# Tuning a minibinder against a DUF6883 domain

The starting design is a helical minibinder of 85 residues, modelled against a bacterial DUF6883 domain-containing protein. It sits with its fourth helix across the target's strands, while neighbouring helices reach the edges of the site.

Target sequence: MKLPDVEKAEIHEAKIIRYLLSTTHRAGKSKASFFMEFGFDPERWEELARALKQHAMDNELTQEERTTFGTRYVIEGRLKAPNGTWLNIRTAWFIDREGDAPRFITAHPLRRRRS

Starting binder: SEREARQRGLRELVLELAEARLADDPDKRERVRNIVNDPRLFELLVRFVLGEDDDEFEPEEWEEVHLLFEFFPEEDVDRFERVLQ

Folding the sequences together gives this model.
Amino acid sequence: MKLPDVEKAEIHEAKIIRYLLSTTHRAGKSKASFFMEFGFDPERWEELARALKQHAMDNELTQEERTTFGTRYVIEGRLKAPNGTWLNIRTAWFIDREGDAPRFITAHPLRRRRS
Amino acid sequence: SEREARQRGLRELVLELAEARLADDPDKRERVRNIVNDPRLFELLVRFVLGEDDDEFEPEEWEEVHLLFEFFPEEDVDRFERVLQ
């Protein structure tokens, strides 16, 4: 099962610029360091936004949690980076109880391990 | 201590702004209250505001805090940062 209404998914510039690709908000071992290592760039923030949306379109839900004001969805799967590498990423999305457009909440690198 | 007073100030500011910003959404207001009153989630909220990354917290916990900040405009988030400095 995939994210409902994924074609309407919203990823705000502020999420990308001020958090995911911000070097001032986080130290060098931050999420920004991770994404930028693979070719993402704050000056081309739309590339990460498109990659996150494509990640949601290409991969299935791994978690679904209801809250009193909407539903949180989790997707774990591969995301293609500008340098050609496939990254293992967890994304979280939210659909308001009376809304139909998923909103991007955040993303985390998944550790690659035997795990 | 001075740090504890600043954290109490942040909790009070978040709750105050939730009453103002979310006046018409009691479910969201209750969510904010639950987060700031949960010692673990509140600690994570403080770390997020300070720009600290910590692998001690689970992705789900980070997702809760990120969702909370979507309830407030950027100017409120800037005030949160100033209270802790």

On binder helix 4, E60, E63, E64 and E70 form salt bridges across a positively charged surface made up of the target's K15, R72, R90 and R103. Binder residues K28, R31, L67 and F71 gather around F69 in a target loop, while the binder's F48 and H66 rest against target Y19.

All the structures and outcomes here are computed rather than measured, so read each effect on binding as a prediction. Each round mutates the best design so far, which we call the baseline.

## Round 1: L67P

If we swap in L67P, does the binder hold the target any differently? Yes, its predicted hold is far weaker.

L67 lies in helix 4, against the target's F69 and F94. With proline there, the binder has no reliable placement. Proline lacks the backbone hydrogen a helix needs, so it probably distorts helix 4 as well as removing a hydrophobic contact.

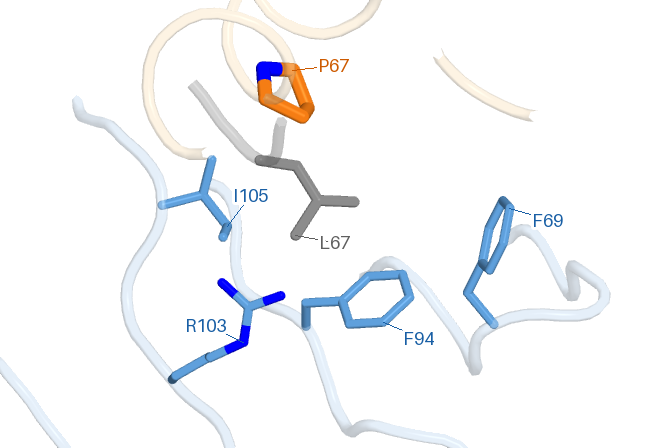
L67P near target F69, F94 and I105, with the old side chain in gray, the new one in orange and target residues in blue. Dashes in these pictures mark polar contacts in a single prediction; the text goes by what most predictions agree on, which may be fewer bonds.

## Round 2: R31Y

How should R31Y rank against the baseline? Above it, in predicted binding.

Both side chains reach from helix 2 to target F69, but tyrosine offers an aromatic partner and removes a positive charge from a binder facing a basic surface. Either could help. Binder K28 also gains a salt bridge to target D96. R31Y joins the baseline.

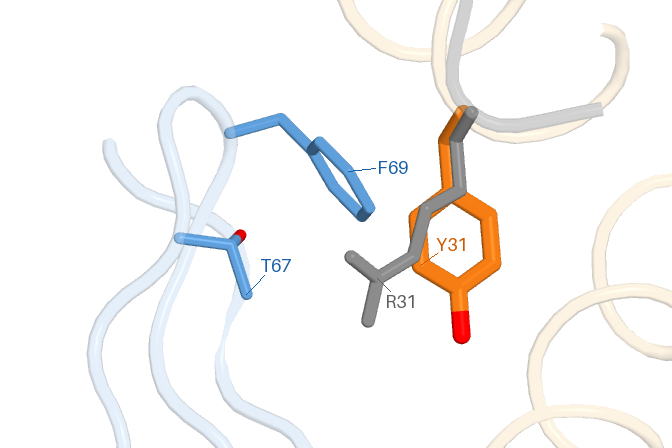
R31Y beside target T67 and F69.

## Round 3: E52L and E60Y

What do E52L and E60Y do to binding? The predicted effect is neutral.

Binder loop position 52 only grazes target R26 and A27, before and after. In helix 4, E60 gives up its salt bridge to target R90 for a tyrosine that hardly reaches the surface. That bridge seems dispensable in this pairing, and neither mutation is kept.

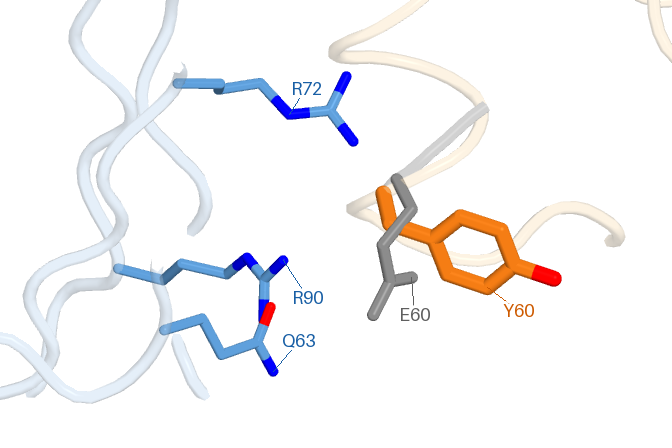
E60Y near target Q63, R72 and R90.

## Round 4: H66D

Does H66D change the binder's grip? Yes, the modelled grip weakens.

From helix 4, H66 hydrogen-bonds to target Y19 and nestles against that ring and target T106. Aspartate trades these for a salt bridge to target K15 and contact with target I105. The new charge pair apparently cannot make up for the histidine's fit.

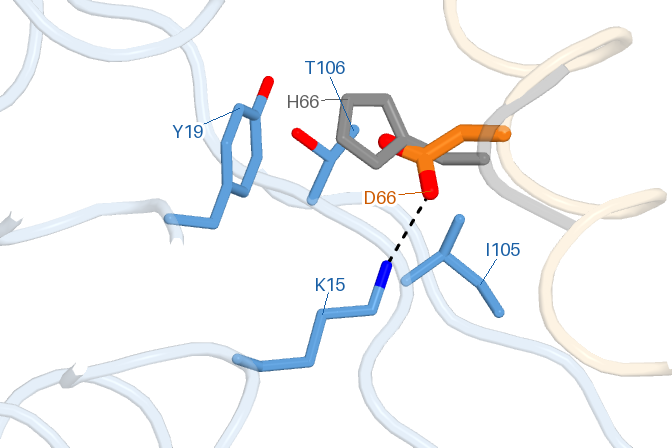
H66D among target K15, Y19, I105 and T106.

## Round 5: D27G and E74D

Where does a variant with D27G and E74D rank? About level with the baseline in predicted binding.

In helix 2, D27 touches target T68 and F69 and pairs with target R97, nearly all of which glycine gives up. In helix 5, the shorter D74 keeps the salt bridge to target R18 but loses its snug fit against target A14 and R18. The lost contacts seem to cost little overall, and the baseline stands.

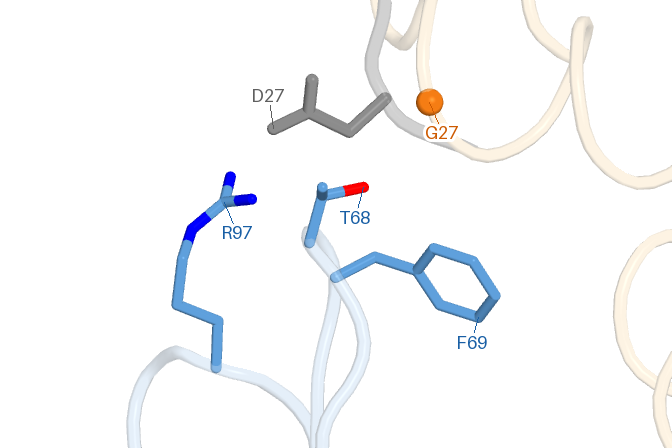
D27G beside target T68, F69 and R97.

## Round 6: F48T and E63R

What is the effect of F48T with E63R? Strongly negative, by prediction.

F48, in helix 3, lies against target Y19, H25 and A27. E63, in helix 4, sits over target A92 and bridges to target R72 and R90. The variant has no dependable bound arrangement. An arginine among arginines suggests repulsion, though the loss of the phenyl ring could also contribute.

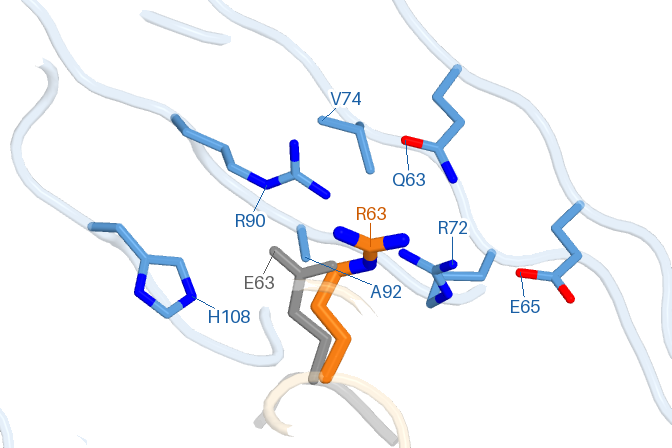
E63R, with the variant laid onto the earlier design's pose, near target R72, R90, A92 and H108.

## Round 7: Q7L and H66D

With Q7L and H66D together, does the binder hold on any differently? Not really; predicted binding is about the same.

Position 7, in helix 1, makes no lasting target contact with either side chain. The binder shifts, so that D66 pairs with target R72 and L67 meets target R72 and I105, while contacts with target Y19 are lost. The shift may offset the cost of H66D, but the contacts do not explain what Q7L contributes. Neither is kept.

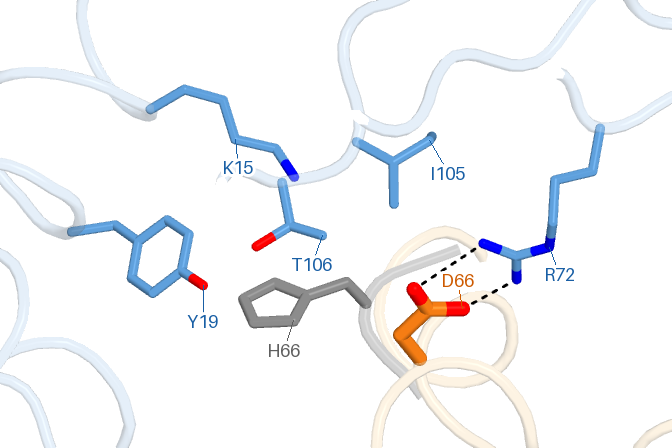
H66D with target K15, Y19, R72, I105 and T106.

## Round 8: H66K

How does H66K rank against the baseline? Far below it, in computed binding.

Histidine's compact ring fits against target Y19 and T106, whereas the lysine variant cannot be placed with confidence. A long, positively charged side chain may be unwelcome so close to target K15.

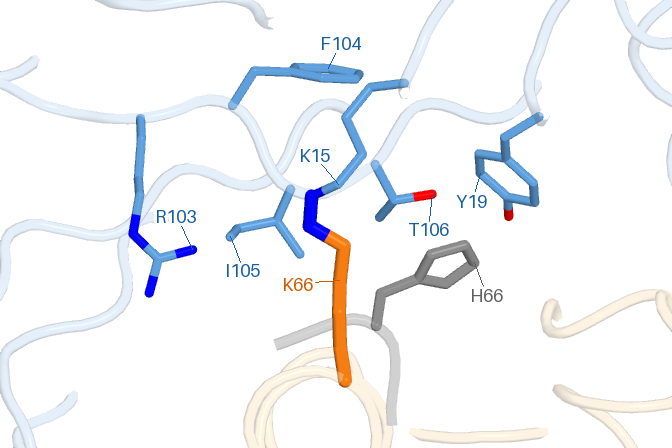
H66K near target K15, Y19, R103 and T106.

## Round 9: D27Q and E63Y

What effect do D27Q and E63Y have on binding? A strongly negative one is predicted.

The pair removes the charges that link D27 to target R97 and E63 to target R72 and R90, and no convincing complex emerges. Since position 27 accepts glycine in round 5, E63Y is the likelier cause, although it is not isolated here.

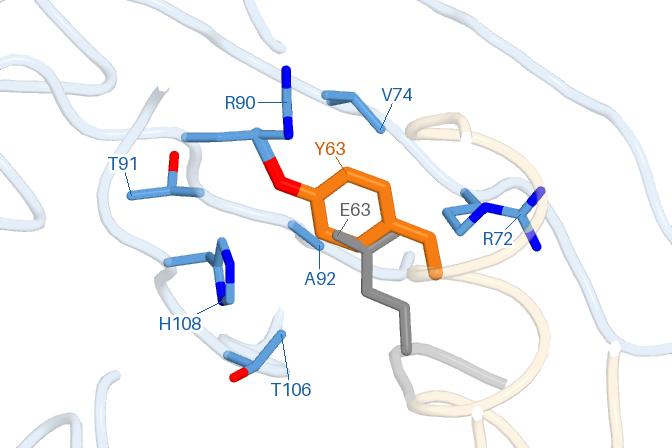
E63Y among target R72, R90, A92 and H108.

## Round 10: K28F and E70D

If we swap in K28F and E70D, does the hold change? Yes, it is expected to loosen.

In helix 2, K28 touches target F69 and pairs with target D96, while phenylalanine finds no stable partner. In helix 4, D70 keeps the salt bridges to target K15 and R103, but leans on that arginine instead of target I105. Losing the lysine's contacts is a plausible cause, though either mutation could be responsible.

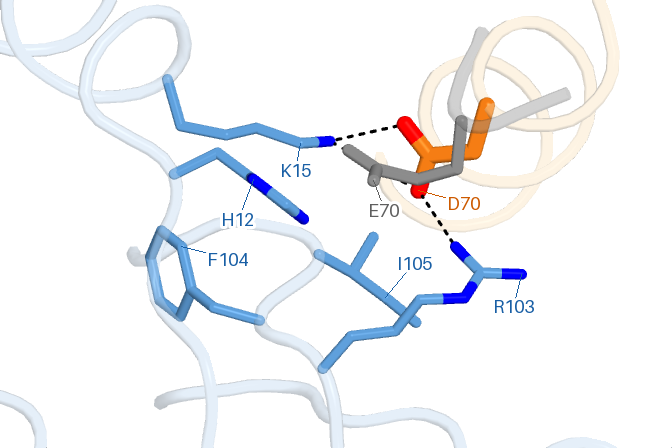
E70D near target K15, R103 and I105.

## Round 11: P59N and E63D

Where do P59N and E63D place the binder? Below the baseline in predicted binding.

P59, early in helix 4, rests on target R90 and H108, and asparagine lets go of both. D63 still bridges to target R72 and R90 but no longer reaches target A92, and binder E60 loses its salt bridge. Keeping the charge at position 63 appears insufficient when the surrounding fit changes.

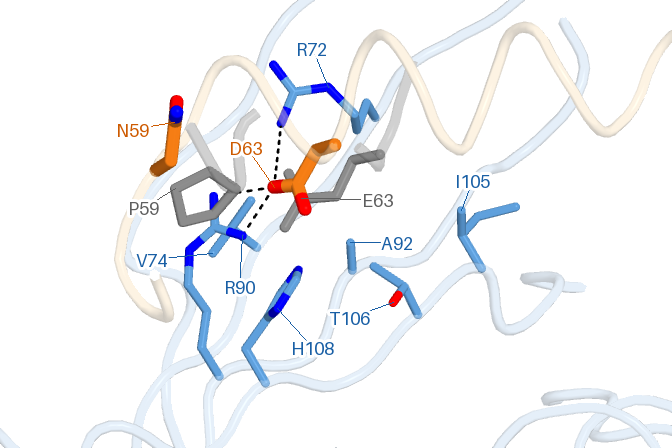
E63D and P59N with target R72, R90, A92 and H108.

## Round 12: E70S

What is the effect of E70S? Positive, and by a large predicted margin.

E70 forms salt bridges with target K15 and R103. The small, neutral serine instead tucks against that arginine and hydrogen-bonds to it. Meanwhile, binder H66 gains a hydrogen bond to target K15 and contact with target I105, and binder E64 pairs with target R72. A smaller side chain may let the whole helix settle better, outweighing the lost bridges. E70S joins R31Y in the baseline.

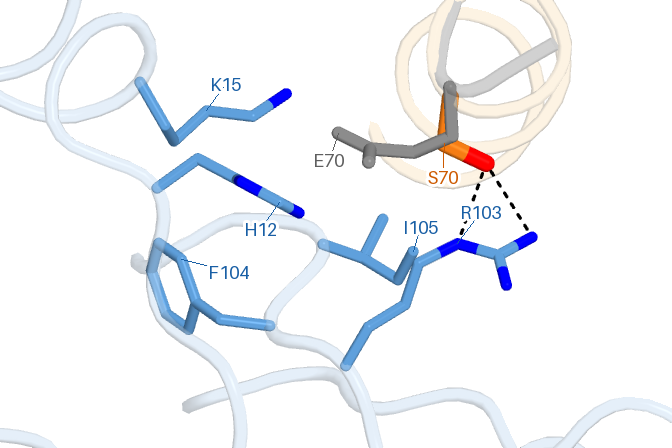
E70S beside target K15, R103 and I105.

## Round 13: E63Q

Does E63Q alter how the binder holds on? Yes, the predicted hold is much weaker.

In this baseline, E63 pairs with target R90, hydrogen-bonds to target H108 and covers target A92. Glutamine keeps the alanine contact, but reduces the salt bridge to a hydrogen bond and loses the histidine, as does binder W62. Because the two side chains are nearly the same size, the missing charge is the likely cause.

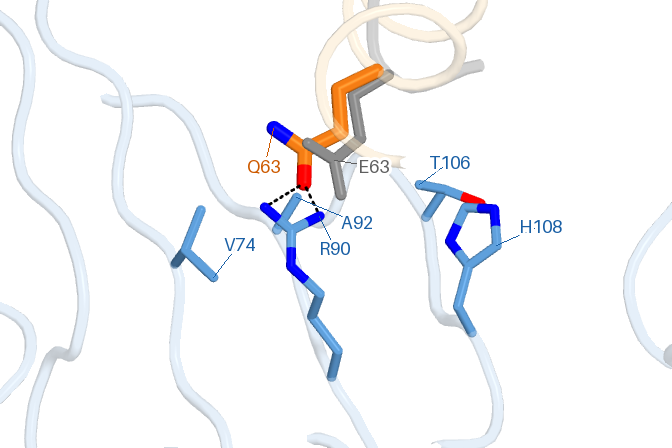
E63Q among target R90, A92 and H108.

## Round 14: F71Q

How should F71Q be ranked? Below the baseline, in modelled binding.

F71, in helix 4, meets the ring of target F69. Polar glutamine only brushes it, and binder D27 loses touch with the same ring. This suggests that the exposed target phenylalanine benefits from close cover.

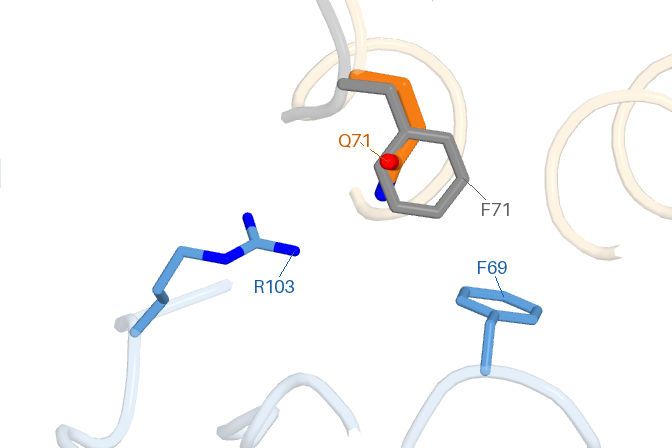
F71Q beside target F69 and R103.

## Round 15: F71I

What does F71I do to binding? The computed effect is strongly negative.

Isoleucine still touches target F69, but binder D27 loses that ring and binder H66 loses target I105. Hydrophobicity alone seems insufficient, and a flat aromatic ring may fit where a branched side chain does not. The contacts do not fully explain why the penalty exceeds glutamine's.

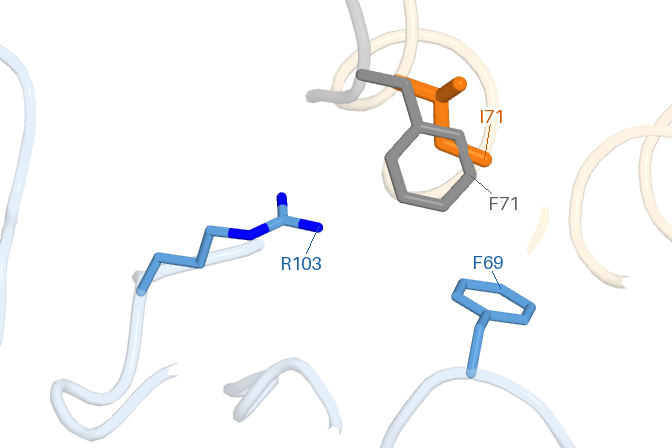
F71I beside target F69 and R103.

## Round 16: H66D

With S70 in place, does H66D change the grip? Yes, it is predicted to weaken.

H66 now hydrogen-bonds to target K15 and fits against target Y19, I105 and T106. Aspartate makes a salt bridge to the lysine and a hydrogen bond to the threonine, but leaves the tyrosine and isoleucine. As in round 4, new polar contacts seem a poor substitute for the ring.

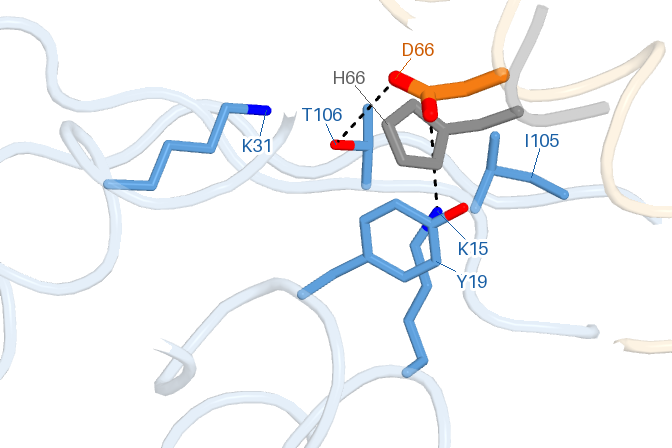
H66D near target K15, Y19, I105 and T106.

## Round 17: E63F

Where does E63F stand against the baseline? Below it, in predicted binding.

Phenylalanine gives up the salt bridge to target R90 and the hydrogen bond to target H108, and spreads over target R72, A92 and I105. That extra packing may partly repay the lost charge, which would explain a milder drop than with E63Q.

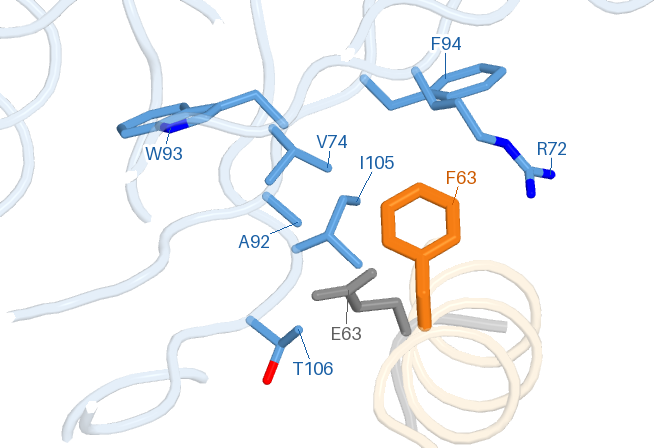
E63F among target R72, A92, F94 and I105.

## Round 18: E81W

What is the effect of E81W? Neutral, as modelled.

E81, in helix 5, pairs with target R18, while tryptophan makes no consistent contact. Other acidic residues on this helix lie near that arginine, which may make this bridge expendable. The baseline stays as it is.

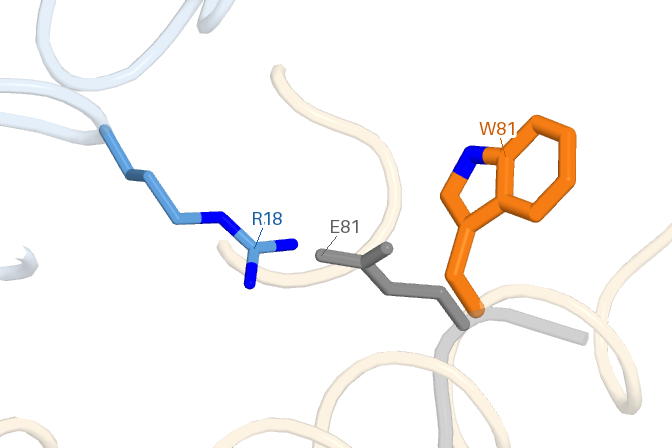
E81W near target R18.

## Round 19: F48V and L50H

If we swap in F48V and L50H, does the binder hold on any differently? Yes, it is predicted to hold on better.

Both sit in helix 3. Valine keeps the contact with target Y19 but gives up those with target H25, and position 50 has no regular target partner before or after. Elsewhere, binder D53 gains a hydrogen bond to the backbone of target K31 and binder V77 meets target R18, while binder E64 loses its salt bridge. The binder may be settling differently, but neither mutation can take the credit alone. Both are carried forward.

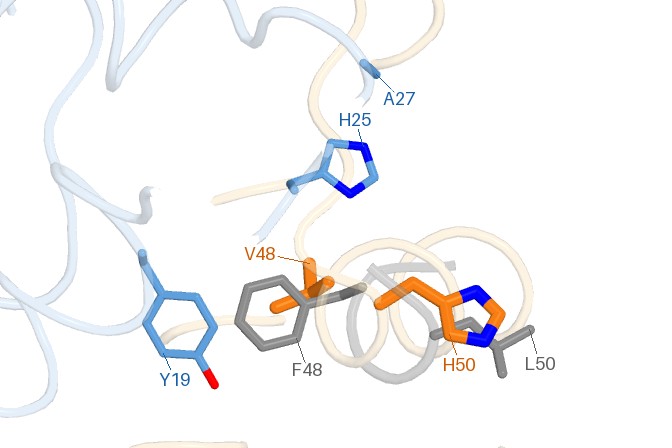
F48V and L50H with target Y19, H25 and A27.

## What this target wants from a binder

The best design carries R31Y, F48V, L50H and E70S. It ranks far above the start in predicted binding, with a confidently modelled interface.

Final binder: SEREARQRGLRELVLELAEARLADDPDKREYVRNIVNDPRLFELLVRVVHGEDDDEFEPEEWEEVHLLFSFFPEEDVDRFERVLQ

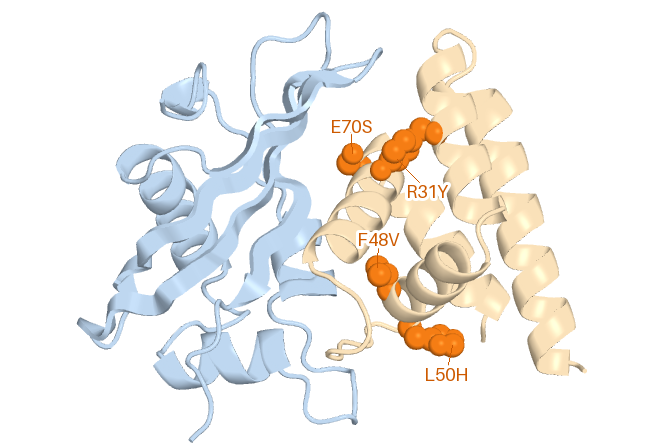
The whole final complex, with the target in pale blue, the binder in pale orange and the side chains of R31Y, F48V, L50H and E70S as orange spheres.

The predictions favor an intact helix 4 as the core of the interface. They prefer glutamate at binder position 63, facing target R90, A92 and H108, and histidine at 66, fitted among target K15, Y19, I105 and T106. At 70, a small, neutral serine does much better than glutamate, so even this basic surface does not reward every salt bridge.

Around target F69, the predictions favor leucine at binder position 67 and aromatic rings at 31 and 71. Near target Y19, valine at 48 is favored when paired with histidine at 50. The binder's acidic residues at 27, 52, 60, 74 and 81 look more tolerant of change, though most are tested only in pairs.

They argue against proline at 67, a charged replacement at 66 (especially lysine), glutamine or isoleucine at 71, and giving up the glutamate at 63, where every variant tried has weaker predicted binding.